# Nanobody design review: a Bacillales nitroreductase domain-containing protein

The target is a nitroreductase domain-containing protein from Bacillales, possibly a single domain of it.

Target sequence: MSVIDLIKSRRNIKAFKPDPIDEQALMSWLEAASYAPNHRFNEPWELLRVGPETRAKLKHKSDFWGAPVVIALLSKPGATPLERDENVMAAACFAQNLMLAAHEAGVGTFWSSVGSSAQNREVLGVAEGYEVIGVFGIGYPAEIPEAKPRTPIAEKIKTLP

Starting nanobody, numbered sequentially along the chain: QVQLVESGGGLVQAGGSLTLSCVASGRTDSLYWMGWFRQAPGKEREFVAAIFLIGSGTNYADSVKGRFTISRDDAKNTVYLQMNSLKPEETAVYYCAATTTGGYPSRPEDYAYWGQGTQVTVSS

Modelled complex:
Amino acid sequence: MSVIDLIKSRRNIKAFKPDPIDEQALMSWLEAASYAPNHRFNEPWELLRVGPETRAKLKHKSDFWGAPVVIALLSKPGATPLERDENVMAAACFAQNLMLAAHEAGVGTFWSSVGSSAQNREVLGVAEGYEVIGVFGIGYPAEIPEAKPRTPIAEKIKTLP
Amino acid sequence: QVQLVESGGGLVQAGGSLTLSCVASGRTDSLYWMGWFRQAPGKEREFVAAIFLIGSGTNYADSVKGRFTISRDDAKNTVYLQMNSLKPEETAVYYCAATTTGGYPSRPEDYAYWGQGTQVTVSS
Repeated sequence: MSVIDLIKSRRNIKAFKPDPIDEQALMSWLEAASYAPNHRFNEPWELLRVGPETRAKLKHKSDFWGAPVVIALLSKPGATPLERDENVMAAACFAQNLMLAAHEAGVGTFWSSVGSSAQNREVLGVAEGYEVIGVFGIGYPAEIPEAKPRTPIAEKIKTLP
Repeated sequence: QVQLVESGGGLVQAGGSLTLSCVASGRTDSLYWMGWFRQAPGKEREFVAAIFLIGSGTNYADSVKGRFTISRDDAKNTVYLQMNSLKPEETAVYYCAATTTGGYPSRPEDYAYWGQGTQVTVSS
């Protein structure tokens, strides 16, 4: 029941129940996600609720595995490449916060890169300079995949003098 | 290979309280939701409450919200249902159940394991 256990048990879900997600719960998870670290408090994340018509036009091969909720997450452009990269990092932290908040409530998430193509940027109406961080399916999982092993973290550590 | 054993049922007056317990044993590390369902004579089994075993999520039937509380003690592999302000129509056999592969917490078909049940009788 620790934060560590929650982090380790989260999965990318590829089979959803069709049952609806309570709107107040979803809003509370999005609020929690907005506490992601972000440089100079610029809050670079923007969200698109993806309705059925737009969802169909994205043409995800499995239609987000049947998730009842689909949300696109964007990050604002930066004045410099460094600022753009910092905005992307902050929005990725937002995404991870969202996925963990949902998971704590027993709700799964799926992170797709389907929104990054030039065609799907047009479908989503993404303005020049914005990055698509992901298009997320959200719903109760129908199946929970087994964890994939990780490289022991000691093998990823290099000590500098 | 999970066994679920309920306890705490009995006779109580309307407006009274009971606490039900469900002890899980066997290969409990794969359990996802644990919950309570009830079945009155001549009626279909209905959802009461469920608790997510990895996080803090709970789900309640509308008819029991605010009166019933589900909780757990992970060290004892036990889930509790605190039932307050009981009504005569809540007389039923109460079943503990568990899922192993995700699932929607209030759907009985998603539950793989079931206890034998404990009788709750609420007298007017």

All structures and changes in binding described here are computed predictions, not laboratory measurements.

Candidate 1. F52->A in CDR2 and D110->L in CDR3 send computed binding far below that of the starting design, which remains the current lead. In the lead, F52 rests against the target's H103, E104 and G106, and D110 forms a salt bridge with target K17. The candidate cannot be placed reliably, so its contacts are unknown. Losing the ring, the charge or both could be responsible.

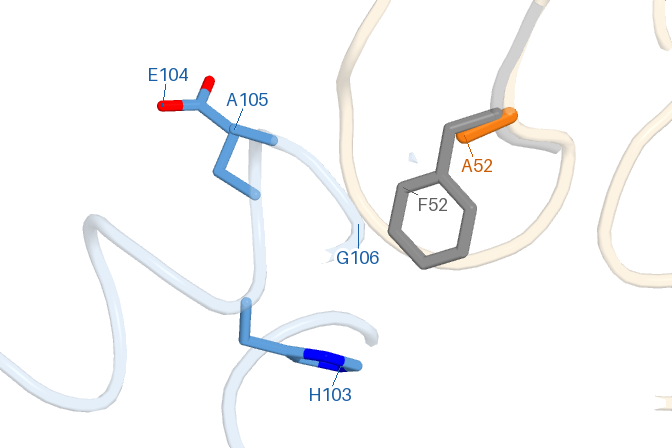
F52->A laid onto the earlier design's pose near target H103, E104, A105 and G106, with the old side chain gray, the new one orange and target residues blue. The close-ups each come from a single predicted structure, whose polar contacts are dashed; the text goes by what most predictions agree on, which may be fewer bonds.

Candidate 2. Pairing G55->Y in CDR2 with T101->I in CDR3 is expected to hurt badly. In the current lead, G55 only grazes target E104, and T101 skims the target loop from P141 to I144. No dependable binding geometry emerges for the pair. A tyrosine may not fit where the glycine sits, but the two effects cannot be separated.

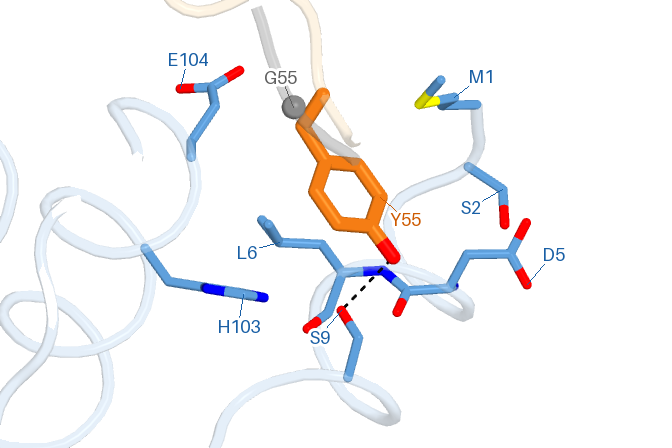
G55->Y, with target residues including M1, L6, H103 and E104.

Candidate 3. With G102->R in CDR3, computed binding goes down sharply. The glycine lightly touches target P141 and I144, while its neighbor G103 makes a backbone hydrogen bond with P141. The candidate's placement is uncertain. Plausibly, a long side chain stops this stretch of CDR3 from lying close to the target.

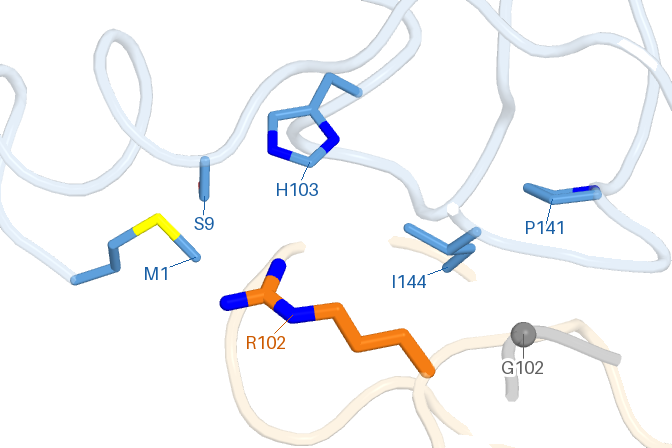
G102->R, with target M1, S9, H103, P141 and I144.

Candidate 4. The CDR2 substitution G57->D brings a large drop in computed binding. G57 hydrogen-bonds to target E104, backbone to backbone, and the aspartate version yields no trustworthy complex. An added side chain probably disturbs that close approach, and its negative charge may also repel the glutamate.

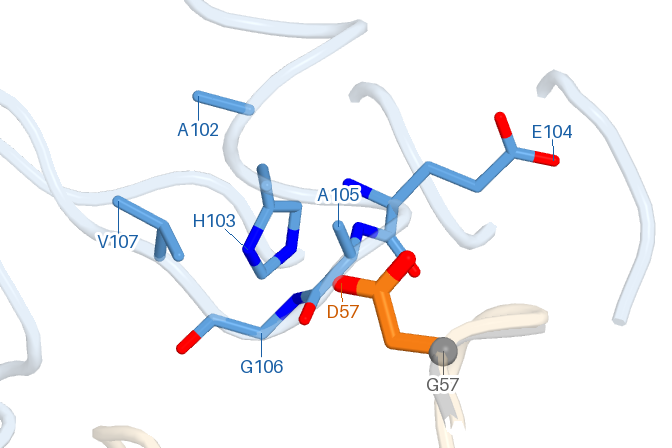
G57->D laid onto the earlier design's pose, beside target residues A102 through V107.

Candidate 5. S56->H in CDR2 leaves computed binding about the same. Serine holds target E104 through both backbone and side-chain hydrogen bonding. Histidine preserves this pattern and adds further hydrogen bonding and packing with the same glutamate. The extra contacts bring no clear predicted benefit, so the current lead keeps S56.

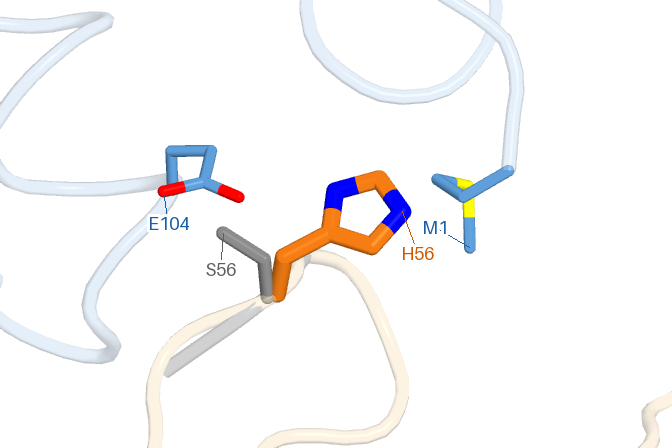
S56->H, with target M1 and E104.

Candidate 6. Y104->N in CDR3 is expected neither to help nor to hurt. The tyrosine lies against target D19 and Y140. Asparagine still reaches both and adds a hydrogen bond to D19, which may make up for its smaller surface. An aromatic ring seems dispensable here, but the substitution is not carried forward.

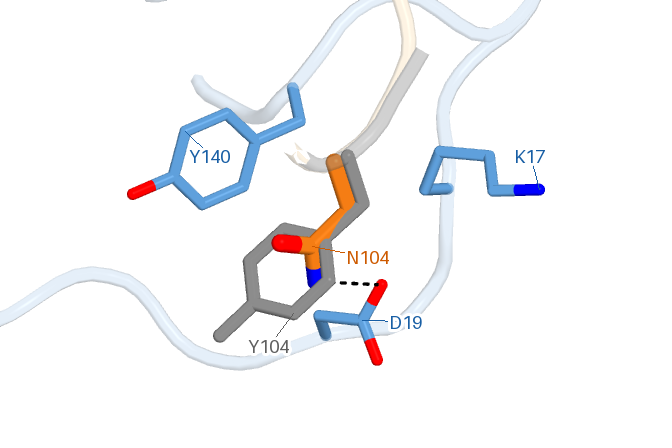
Y104->N, with target K17, D19 and Y140.

Candidate 7. I54->A in CDR2 comes with T101->R in CDR3, and computed binding goes up. I54 brushes target M1, L6, S9 and H103, whereas alanine grazes only M1 and L6. Where T101 merely skims the target, R101 makes a backbone hydrogen bond with I144 and a salt bridge with E146. In CDR1, Y32 gains packing and a hydrogen bond to the backbone of target G106, and W33 now meets target Y140. The nanobody appears to sit more snugly, though neither substitution can be credited alone. Both are kept, and this candidate becomes the current lead.

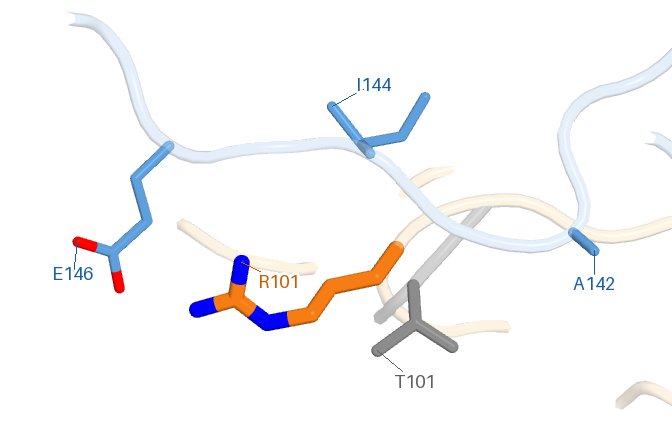
T101->R, with target A142, I144 and E146.

Candidate 8. Combining W33->L in CDR1 with G102->I in CDR3 takes computed binding far below the current lead. W33 spans target G106 and Y140, and G102 sits lightly against P141 and I144. The new residues' contacts cannot be read with confidence. Leucine may be too small to replace the indole, isoleucine may crowd the loop, or both.

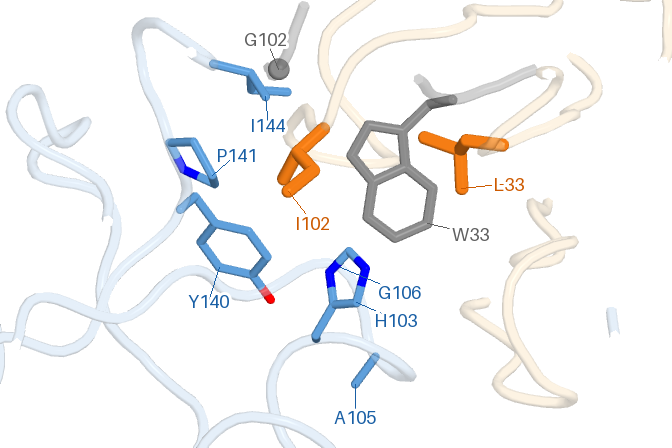
G102->I and W33->L, with target residues including G106, Y140, P141 and I144.

Candidate 9. On its own, D110->S in CDR3 is expected to hurt severely. Serine has no charge with which to replace the aspartate's salt bridge to target K17, and the prediction no longer settles on a clear pose. The binder's R107 also lies near K17, so D110 may offset repulsion between those positive charges. Its loss could have contributed in candidate 1 as well.

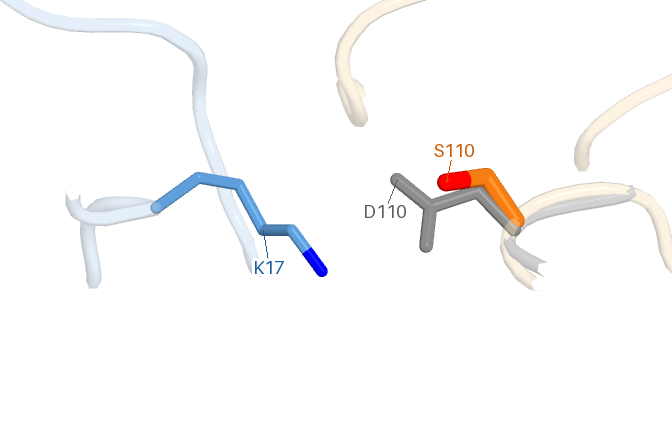
D110->S laid onto the earlier design's pose, beside target K17.

Candidate 10. Under Y32->N in CDR1 and Y104->F in CDR3, computed binding falls steeply. Y32 hydrogen-bonds to the backbone of target G106 and lies against G106, P141 and I144, while Y104 covers target D19 and Y140. The candidate has no reliable placement. Since position 104 tolerates asparagine, suspicion falls on the shortened side chain at 32, but neither substitution is tested alone.

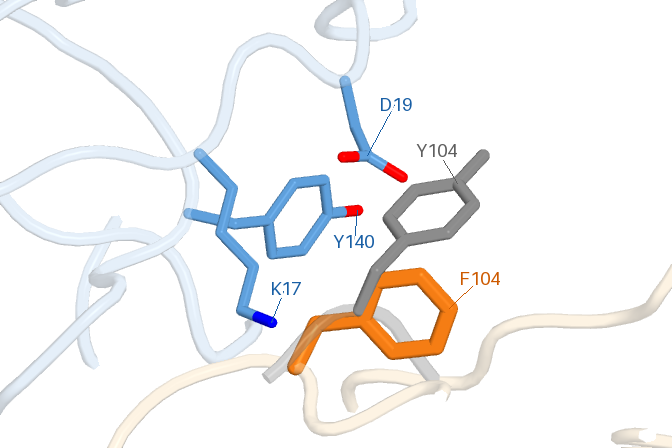
Y104->F, with target K17, D19 and Y140.

Candidate 11. N59->F in CDR2 is expected to help, and it joins A54 and R101 in the current lead. Both asparagine and phenylalanine make only glancing contact with target Y140, so the contacts do not explain the gain. Meanwhile, R101 loses its backbone hydrogen bond to target I144 and its salt bridge to E146, suggesting that neither is essential.

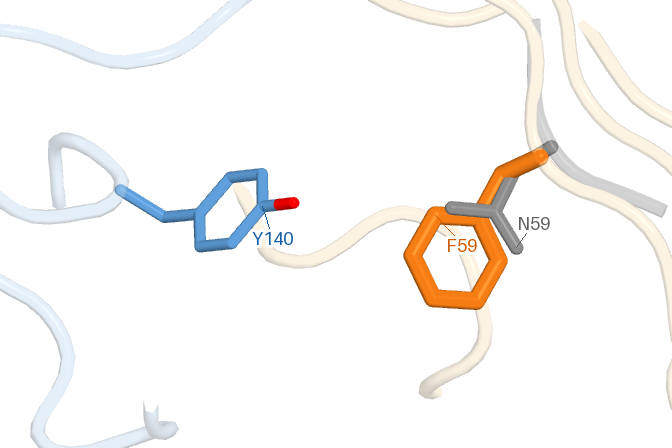
N59->F, with target Y140.

Candidate 12. W33->D in CDR1 and G102->F in CDR3 lower computed binding greatly. The tryptophan's packing against target G106 and Y140 is unlikely to be matched by a short, charged side chain, and phenylalanine adds bulk near target P141 and I144. With no credible complex to inspect, either could be at fault, although candidate 3 shows that replacing G102 can be enough.

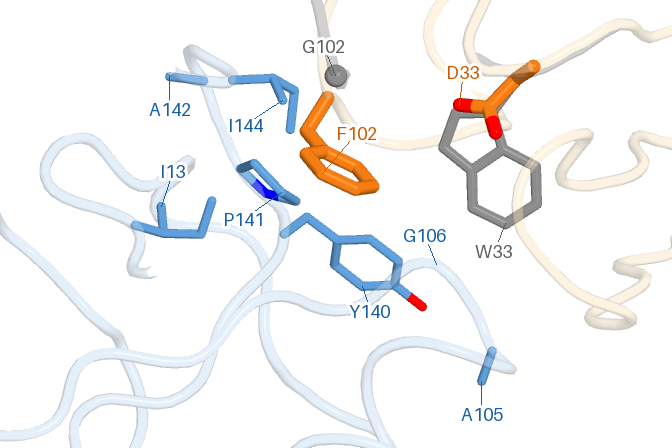
G102->F and W33->D laid onto the earlier design's pose, with target residues including G106, Y140, P141 and I144.

Candidate 13. After A54->M in CDR2, computed binding is essentially unchanged. Alanine in the current lead faintly touches target M1, L6 and S9, and methionine adds an equally faint contact with H103. This looks like a rim position with room for different nonpolar side chains. A54 stays.

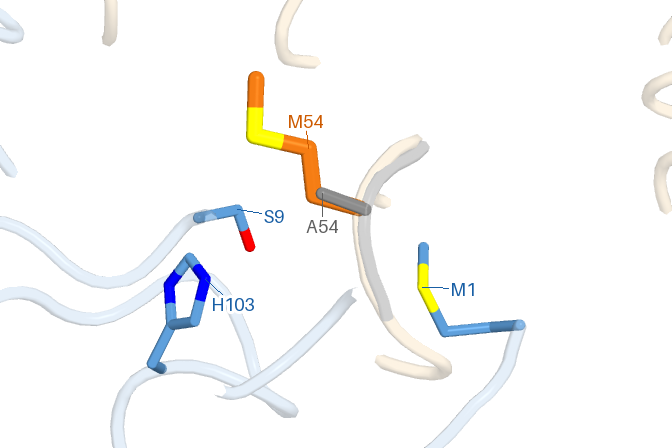
A54->M, with target M1, S9 and H103.

Candidate 14. G55->V in CDR2 drives computed binding down a long way. The glycine has only marginal contact with target M1 and E104, yet the valine candidate cannot be positioned with any certainty. Glycine's value here is probably structural: it may allow a tight turn, or a close fit, that a branched side chain prevents.

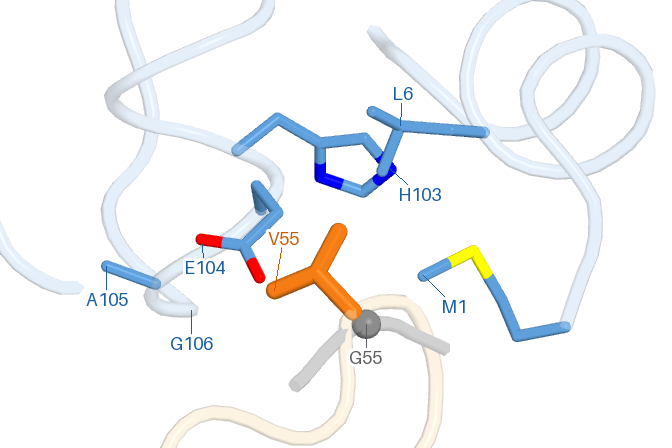
G55->V laid onto the earlier design's pose, near target M1, L6 and H103 through G106.

Candidate 15. G55->I, at the same CDR2 position, is expected to hurt a great deal. The glycine's light touch on target M1 and E104 again gives way to an unresolved complex. Isoleucine, like valine, branches next to the backbone and presumably meets the same constraint. Replacing G55 could therefore also account for candidate 2.

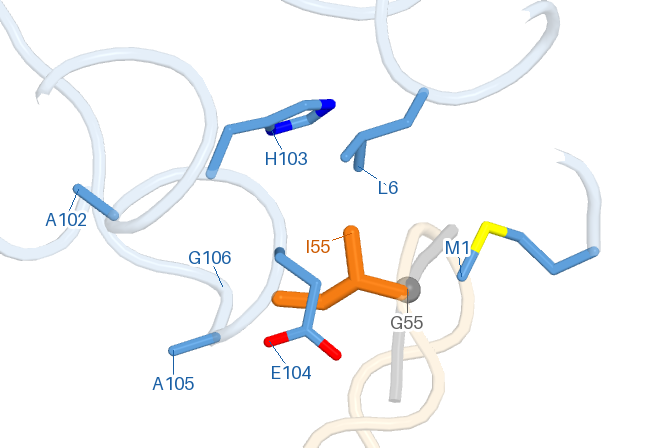
G55->I laid onto the earlier design's pose, near target M1, L6 and A102 through G106.

Candidate 16. With G57->N in CDR2, computed binding goes down. The backbone hydrogen bond to target E104 disappears, and asparagine instead leans on A105 and bonds to its backbone. The binder's Y32, F52 and F59 gain packing on target P141, A105 and Y140 respectively, while W33 loses it on G106. These additions apparently do not repay the losses. Alongside candidate 4, this suggests that even a neutral side chain is disruptive here, with negative charge perhaps an extra penalty.

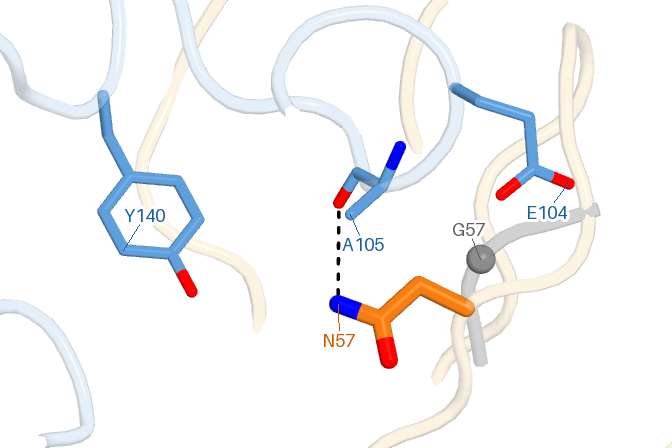
G57->N, with target E104, A105 and Y140.

Candidate 17. Two CDR2 substitutions, S56->D and F59->Y, cut computed binding heavily. D56 retains the backbone pairing with target E104, but trades serine's side-chain hydrogen bond for a negative charge close to the glutamate. Y59, like F59, scarcely reaches target Y140. Repulsion is the likelier cause, given that histidine is tolerated at 56, though a contribution from Y59 cannot be excluded.

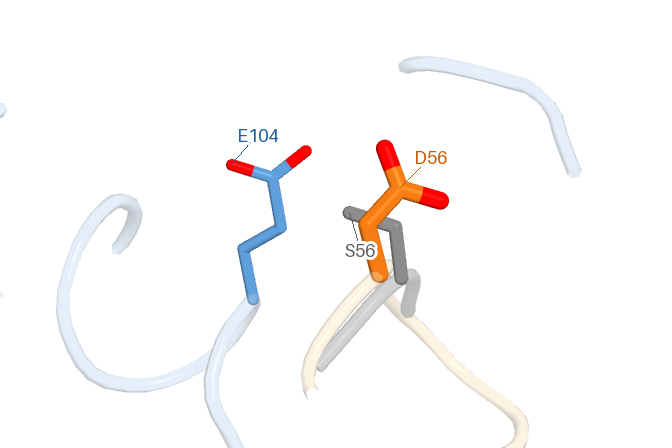
S56->D, with target E104.

Candidate 18. F52->Y in CDR2 is expected to hurt. Tyrosine keeps the ring's contacts with target H103, E104 and G106, adds packing on A105 and hydrogen-bonds to H103. The binder's Y32 also picks up target P141. These richer contacts do not explain the decline, though partly burying a hydroxyl may cost more than its bond returns. F52 is retained.

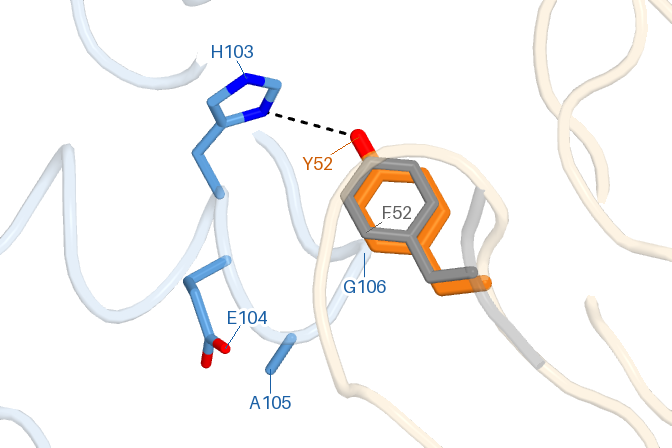
F52->Y, with target H103, E104, A105 and G106.

The best design overall is candidate 11, carrying I54->A, N59->F and T101->R. Its computed binding is far above that of the starting design, and its interface is predicted with moderate confidence.

Final sequence: QVQLVESGGGLVQAGGSLTLSCVASGRTDSLYWMGWFRQAPGKEREFVAAIFLAGSGTFYADSVKGRFTISRDDAKNTVYLQMNSLKPEETAVYYCAATTRGGYPSRPEDYAYWGQGTQVTVSS

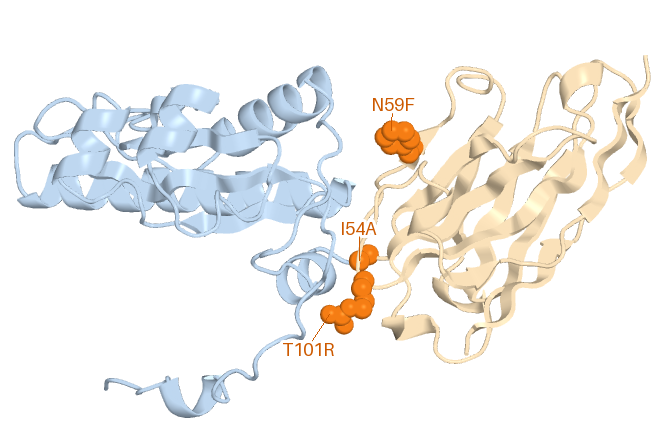
The whole final complex, with the target pale blue, the binder pale orange and the substituted side chains A54, F59 and R101 as orange spheres.

The predictions favor a binder that holds the target's H103 to G106 segment with CDR2, follows its Y140 to I144 loop with CDR3, and bridges the two with the CDR1 aromatics Y32 and W33. Those aromatics look worth keeping, though they are only ever changed in paired substitutions. Single substitutions support phenylalanine at binder position 52, an acidic side chain at 110 facing target K17, and glycine at 55, 57 and 102, where space or backbone shape seems limiting. The binder's G103, P105 and R107 engage target P141, Y140 and D19 respectively, but remain untested.

There is more predicted freedom at binder position 56, which accepts serine or histidine as a hydrogen-bond partner for target E104, at 104, which accepts tyrosine or asparagine, and at 54, which accepts alanine or methionine. Phenylalanine is favored over asparagine at 59, and A54 with R101 is favored as a pair. The predictions argue against adding bulk at the three sensitive glycines, removing the charge at 110, adding a hydroxyl at 52, or placing an acidic side chain near target E104. Extra contacts alone are a poor guide to computed binding on this surface.